Mutating a minibinder against methylthioribulose-1-phosphate dehydratase

The target was methylthioribulose-1-phosphate dehydratase from Gammaproteobacteria.

Target sequence: MGFDDVLATDLAGNSLEPGKKPSAETLLHTQLYAWNPAIGAVLHTHSVNATVLSRLVRGDRLVLQDYELQKAFAGVTTHEGQVEVPIFDNDQDIARLASRVQPWLEAHPHCPGYLIRGHGLYTWGARMSDALRQVEAFEFLFECELKVLSLSR

Starting binder: QRDPDRGGRYEIDSVMPRADSEEEAREQARELVRALRRNFGSSSSRGERAVSVMFLINGEYFELTLYF

Backbone model:
Amino acid sequence: MGFDDVLATDLAGNSLEPGKKPSAETLLHTQLYAWNPAIGAVLHTHSVNATVLSRLVRGDRLVLQDYELQKAFAGVTTHEGQVEVPIFDNDQDIARLASRVQPWLEAHPHCPGYLIRGHGLYTWGARMSDALRQVEAFEFLFECELKVLSLSR
Amino acid sequence: QRDPDRGGRYEIDSVMPRADSEEEAREQARELVRALRRNFGSSSSRGERAVSVMFLINGEYFELTLYF
């Protein structure tokens, strides 16, 4: 049985069960759609690299600079600029977390993603393929940053 | 499962694509499954690897579990 068969059946014949409520985390997704109408897909991921890096960076943002792969992010055409990735403290109260994210989004219309400290990444794109490419770019850059930090000790 | 040609390993915890129709939502789900299979392979048994996908279609939420 292929995964495509399961997907087609689920989409064609199975709606959400009656009475099922969206998870609390849904707010972190819908917030982004409200902020930027061009977003067509939002991804939340967990990884060792994102988790560890978000704990090692002590400030409120990770700055990515001088990597060729930065050009994968929208609005970045050279490796010579900076890409800022904000880091928000983890919070089980999702509404409170979203309220801390909102001012950053309003101030940074080209924000490509954000980290939740000790937790993971939120990133997005105009289409699913764009969002998936951004996850790959972030994960490569996170690993680069971790190796740089390890060698700087 | 290791993949030496890619950066660090990650797992998609949740996905919420915007879709204007069921047909668009199905295409995005297929794209996601293809990307997951390409990046992680199909080495696990069915039902052991899954991702929750939540679609927003015409202002309503639909949640699906995709297996890969």

All structures and mutational effects were computed rather than measured.

The first candidate, Asp13→Arg/Pro17→Ala/Leu66→Phe, was predicted to improve binding greatly. Binder Asp13 had sat near the target's Glu25; arginine removed that pairing of like charges, kept the backbone hydrogen bond to target His44 and added packing on Thr45. Ala17 traded target Met128 for Ala41, and Phe66 reached target Leu11. Charge relief plausibly contributed, though no mutation was isolated. This design became the incumbent.

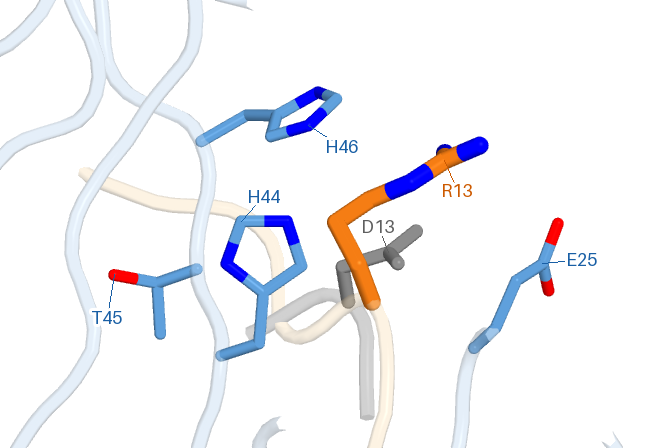
Asp13→Arg beside target Glu25 and His44 to His46, with the old side chain gray, the new orange and the target's residues blue. The close-ups each come from a single predicted structure, whose polar contacts are dashed; the discussion ignores those that don't recur across predictions.

With Tyr10→Leu/Arg46→Lys, computed binding went down. In a binder loop, leucine preserved packing on target Thr45, Val135 and Glu139 but could not replace tyrosine's hydrogen bond to Glu136. Binder Arg9 also lost its salt bridge to that glutamate. Position 46 had no stable contact, making Leu10 the likelier cause.

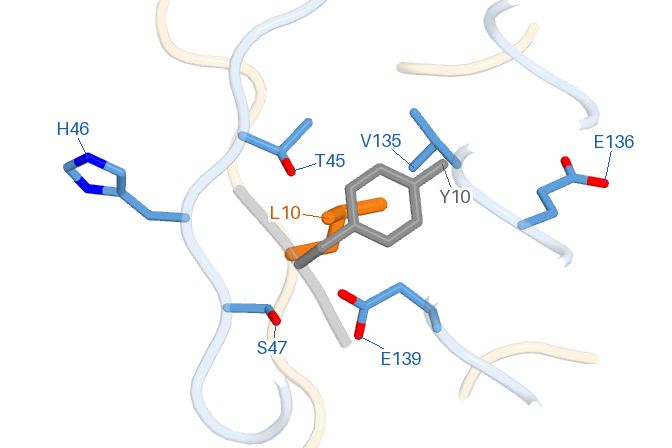
Tyr10→Leu near target Thr45, Val135, Glu136 and Glu139.

Arg30→Pro/Leu32→Tyr/Tyr67→Glu made the modelled interface deteriorate sharply. Leu32, in the binder's helix, had rested on target Met128 and Leu132; tyrosine kept only Met128, and the binder shifted. The ring may have fitted poorly, or proline may have distorted the helix.

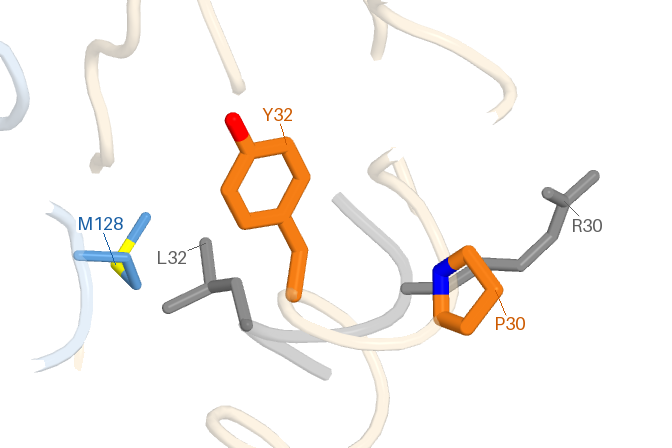
Leu32→Tyr and Arg30→Pro with target Met128, the old binder overlaid on the new pose.

Predicted affinity was lower for Arg9→Tyr/Ala17→Leu/Phe68→Thr. Leu17 added contact with target Met128, but uncharged Tyr9 gave up the salt bridge to target Glu136. The binder moved, and its Met16 left target Thr26.

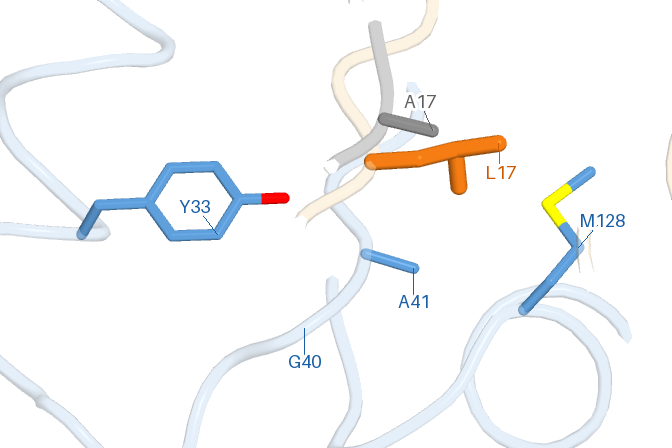
Ala17→Leu near target Tyr33, Ala41 and Met128.

The modelled interface improved with Ser42→Gly/Tyr61→Arg, which became the incumbent. Arg61 actually lost tyrosine's packing on target Pro22 and Thr30, and loop position 42 made no lasting contact. The benefit may have come from repositioning, which brought binder Ser52 to target Lys20 and binder Ile57 to target Phe3.

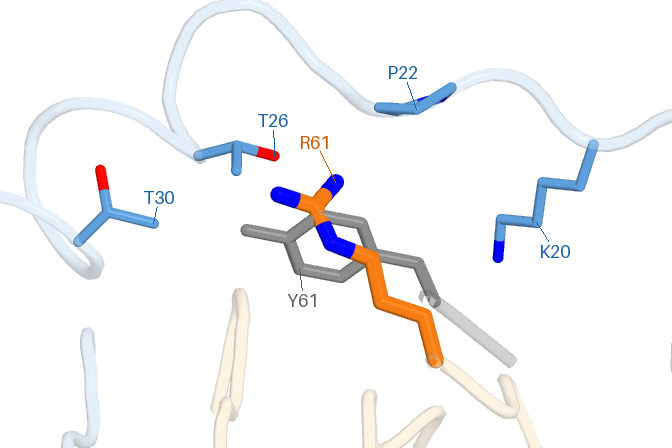
Tyr61→Arg near target Lys20, Pro22, Thr26 and Thr30.

Arg9→Glu/Glu22→Asn/Glu63→Asp was expected to hurt. Reversing the charge at position 9 broke the bridge to target Glu136 and put an acid near target Glu139, probably an unfavorable pairing. Asn22 lost packing on target Phe3, and the shorter Asp63 gave up only glancing contacts.

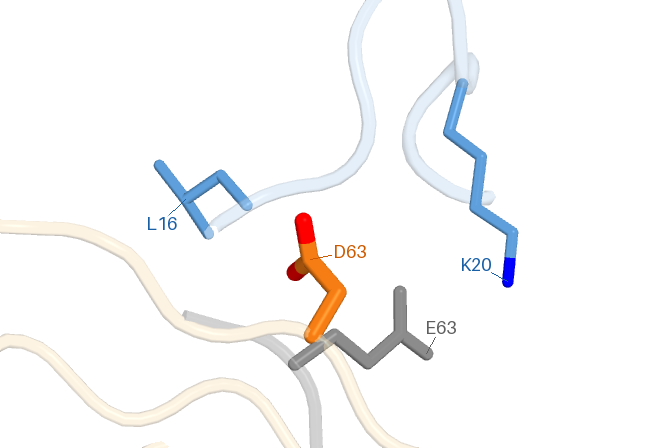
Glu63→Asp with target Leu16 and Lys20.

Computed binding fell steeply with Arg9→Asn/Tyr10→Gly/Arg18→Phe. The binder could not be placed reliably, so its new contacts were unknown. The mutations removed both side chains bonded to target Glu136, along with the arginine that hydrogen-bonded to the target backbone at Pro37 and Ile39. Both ends of the binder's first strand may thus have loosened.

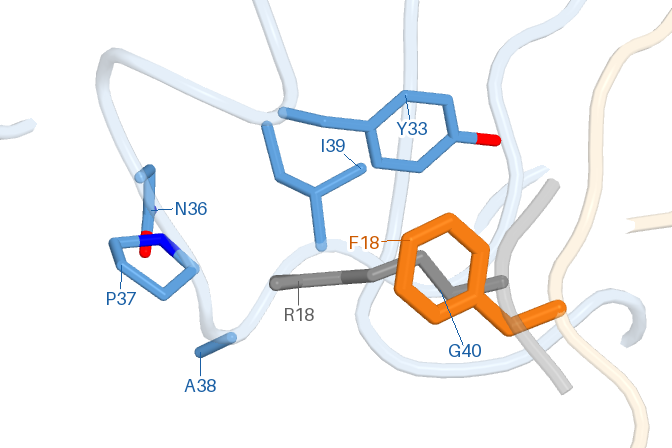
Arg18→Phe with target Tyr33 and Asn36 to Gly40.

Arg13→Asp/Ala17→Pro/Arg61→Tyr restored three starting residues, and predicted affinity was far lower. Asp13 again lay near target Glu25, and the contacts with target Lys20 and Phe3 disappeared. This fitted the idea of repulsion at position 13 without proving it.

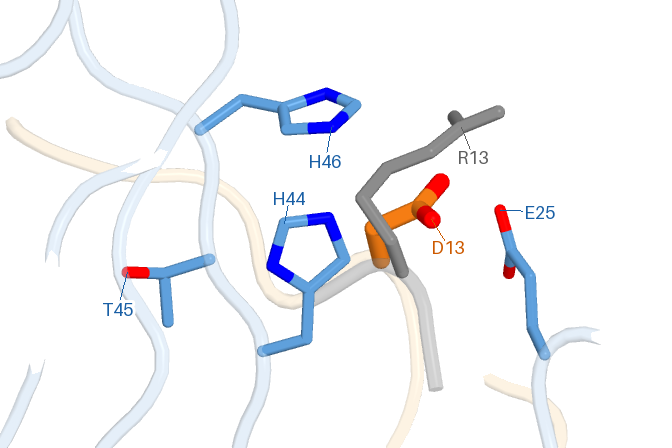
Arg13→Asp beside target Glu25 and His44 to His46.

Ser14→Val/Arg18→Lys/Glu63→Arg was predicted to impair binding. Lys18 kept arginine's contacts, and Arg63 gained a salt bridge to target Glu17. Valine, however, could only pack against target His29, where serine had made a hydrogen bond, suggesting that the small hydroxyl mattered.

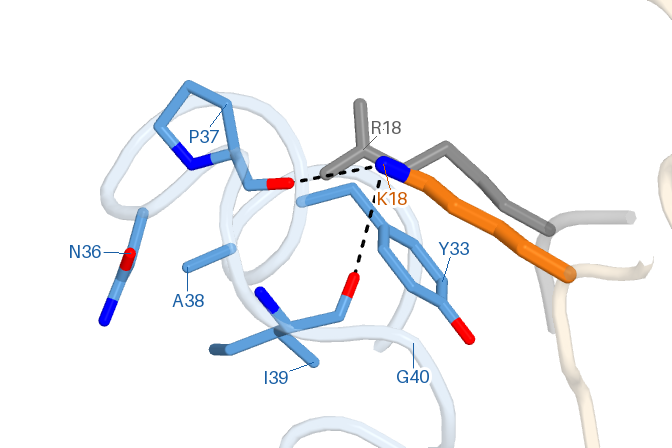
Arg18→Lys near target Tyr33, Pro37, Ile39 and Gly40.

Val15→Ile/Arg18→Leu left computed binding about the same, and the incumbent stayed. Isoleucine covered target Leu43 and Met128 as valine had. Leu18 lost the side-chain hydrogen bonds but kept the packing on target Tyr33 and the backbone bond to Gly40, perhaps this position's more important tasks.

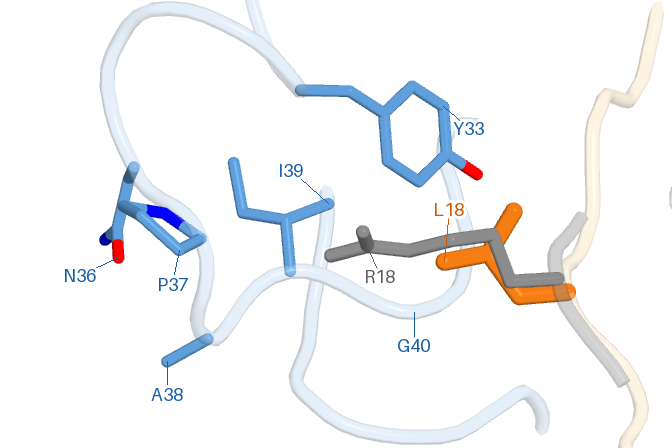
Arg18→Leu near target Tyr33, Pro37, Ile39 and Gly40.

With Arg9→Gln/Val15→Phe/Arg26→Met, the modelled interface deteriorated severely. The neutral replacements at 9 and 26 erased salt bridges to target Glu136 and Asp10. Phe15 still met target Leu43 and Met128, although its bulk may have contributed to a shift in the binder's placement.

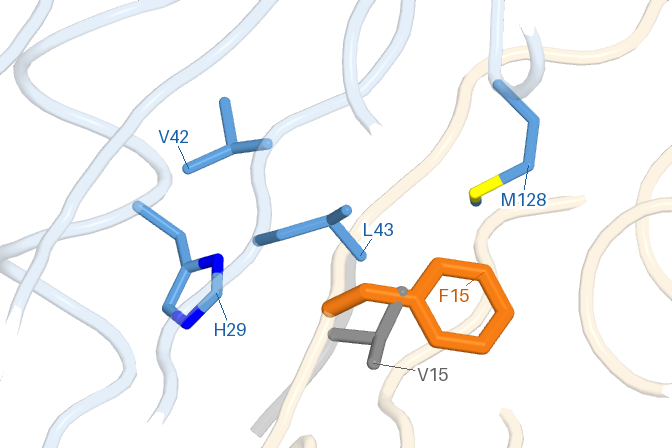
Val15→Phe among target His29, Val42, Leu43 and Met128.

Ile12→His/Arg26→Gln/Thr65→Asn lowered predicted affinity. Histidine packed more closely on target Leu43 and Thr45, but binder Val15 and Leu32 lost their respective contacts with target Met128 and Leu132. Gln26 also lacked the bridge to target Asp10. These losses apparently outweighed the local gain.

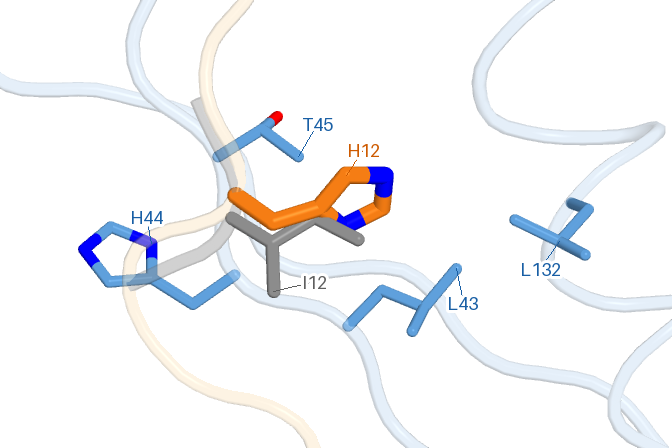
Ile12→His near target Leu43, His44, Thr45 and Leu132.

Computed binding went up with Arg18→Lys/Leu64→Met/Phe66→Leu, and all three were carried forward. In the third strand, the long, flexible Met64 packed on target Asn14 and Leu16, whereas leucine had only grazed Ala8 and Leu11. The binder settled differently, its helix residues Glu22, Arg26 and Arg30 engaging the same target stretch. Lys18 kept most of arginine's contacts and Leu66 made little contact, so Met64 was a plausible but unproven cause.

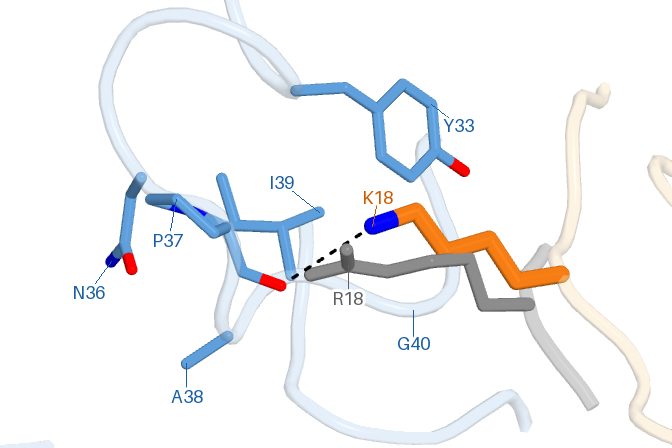
Arg18→Lys with target Tyr33 and Asn36 to Gly40.

For Arg26→Gln/Arg61→Tyr/Phe62→Leu, predicted affinity was essentially unchanged, and the incumbent was retained. Tyr61 kept the backbone bond to target Gly19 and the packing on Pro22, while Leu62 still met target Leu16. Gln26 lost hydrogen bonds to the target backbone, possibly offset by renewed packing from binder Val15 and Met16.

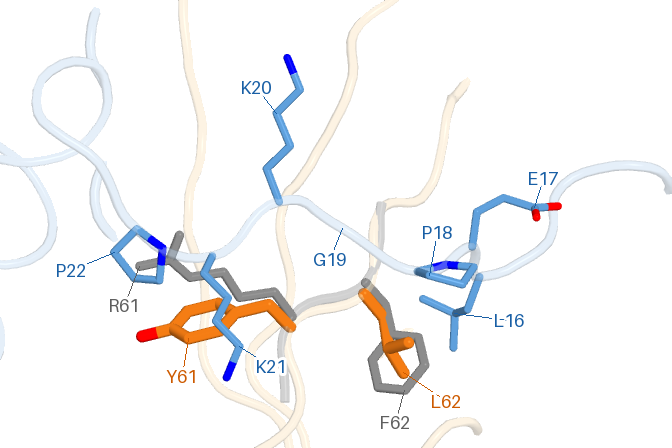
Arg61→Tyr and Phe62→Leu along target Leu16 to Pro22.

Arg9→Lys/Val15→Lys was expected to hurt binding. Lys9 kept the positive charge but paired with target Glu143 instead of Glu136. Lys15 placed a charged side chain against the target's hydrophobic Leu43, probably a poor match.

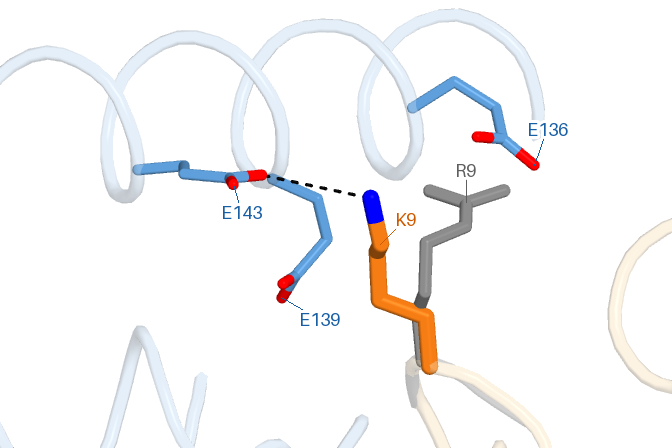
Arg9→Lys with target Glu136, Glu139 and Glu143.

The modelled interface deteriorated with Tyr10→Leu/Arg37→Lys/Phe62→Tyr. Leu10 again lacked the hydrogen bond to target Glu136, the shorter Lys37 lost the salt bridge to target Asp10, and Tyr62 exchanged target Leu16 for Glu17. Any of these could have contributed.

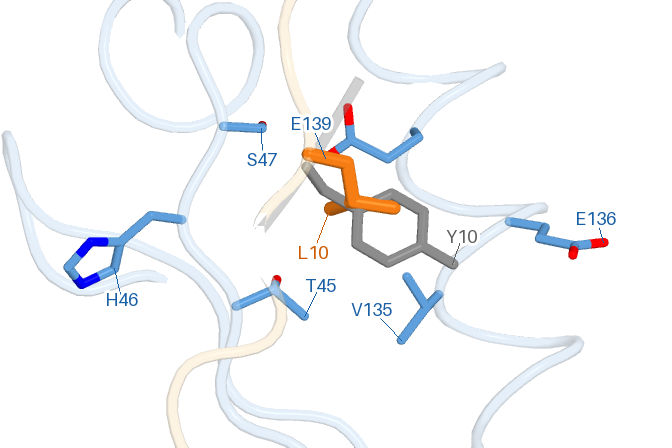
Tyr10→Leu beside target Thr45, Val135, Glu136 and Glu139.

The best design overall was the thirteenth candidate, with far higher predicted affinity than the start. It carried Asp13→Arg/Pro17→Ala/Arg18→Lys/Ser42→Gly/Tyr61→Arg/Leu64→Met, position 66 having returned to leucine.

Final binder: QRDPDRGGRYEIRSVMAKADSEEEAREQARELVRALRRNFGGSSSRGERAVSVMFLINGERFEMTLYF

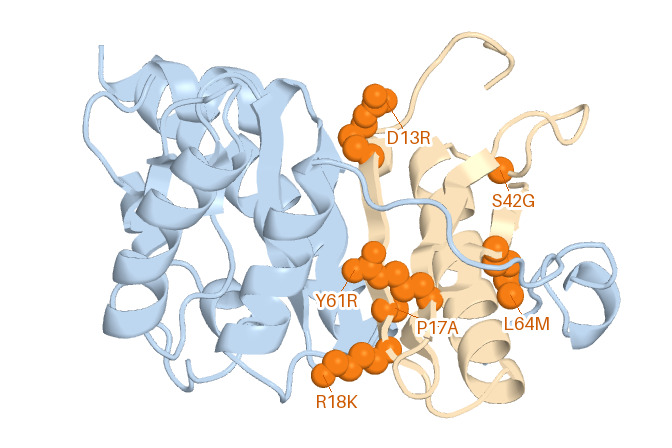
The final complex, with the target pale blue, the binder pale orange and side chains that differ from the start as orange spheres.

The predictions favored a binder whose first strand paired, through the backbone of residues 11 to 18, with the target strand from Gly40 to His46. Because mutations came in groups, the side-chain preferences remained inferences: arginine rather than an acid at 13, serine at 14 for target His29, a modest hydrophobic residue at 15 and alanine at 17. Binder Met16 packed on target Tyr33, as did arginine, lysine or leucine at 18. Just before the strand, Arg9 and Tyr10 bonded to target Glu136, and every candidate that replaced either was predicted to bind less well.

Elsewhere, the favored helix offered Leu32 to the target's hydrophobic Met128 and Leu132, and Arg37 to its Asp10. The third strand made backbone bonds with the target loop from Asn14 to Gly19 and covered its Leu16 with nonpolar residues at 62 and 64. The predictions argued against acids near the target's glutamates, a ring or charge at 15, proline within the helix, and assuming that lysine would preserve an arginine's salt bridge.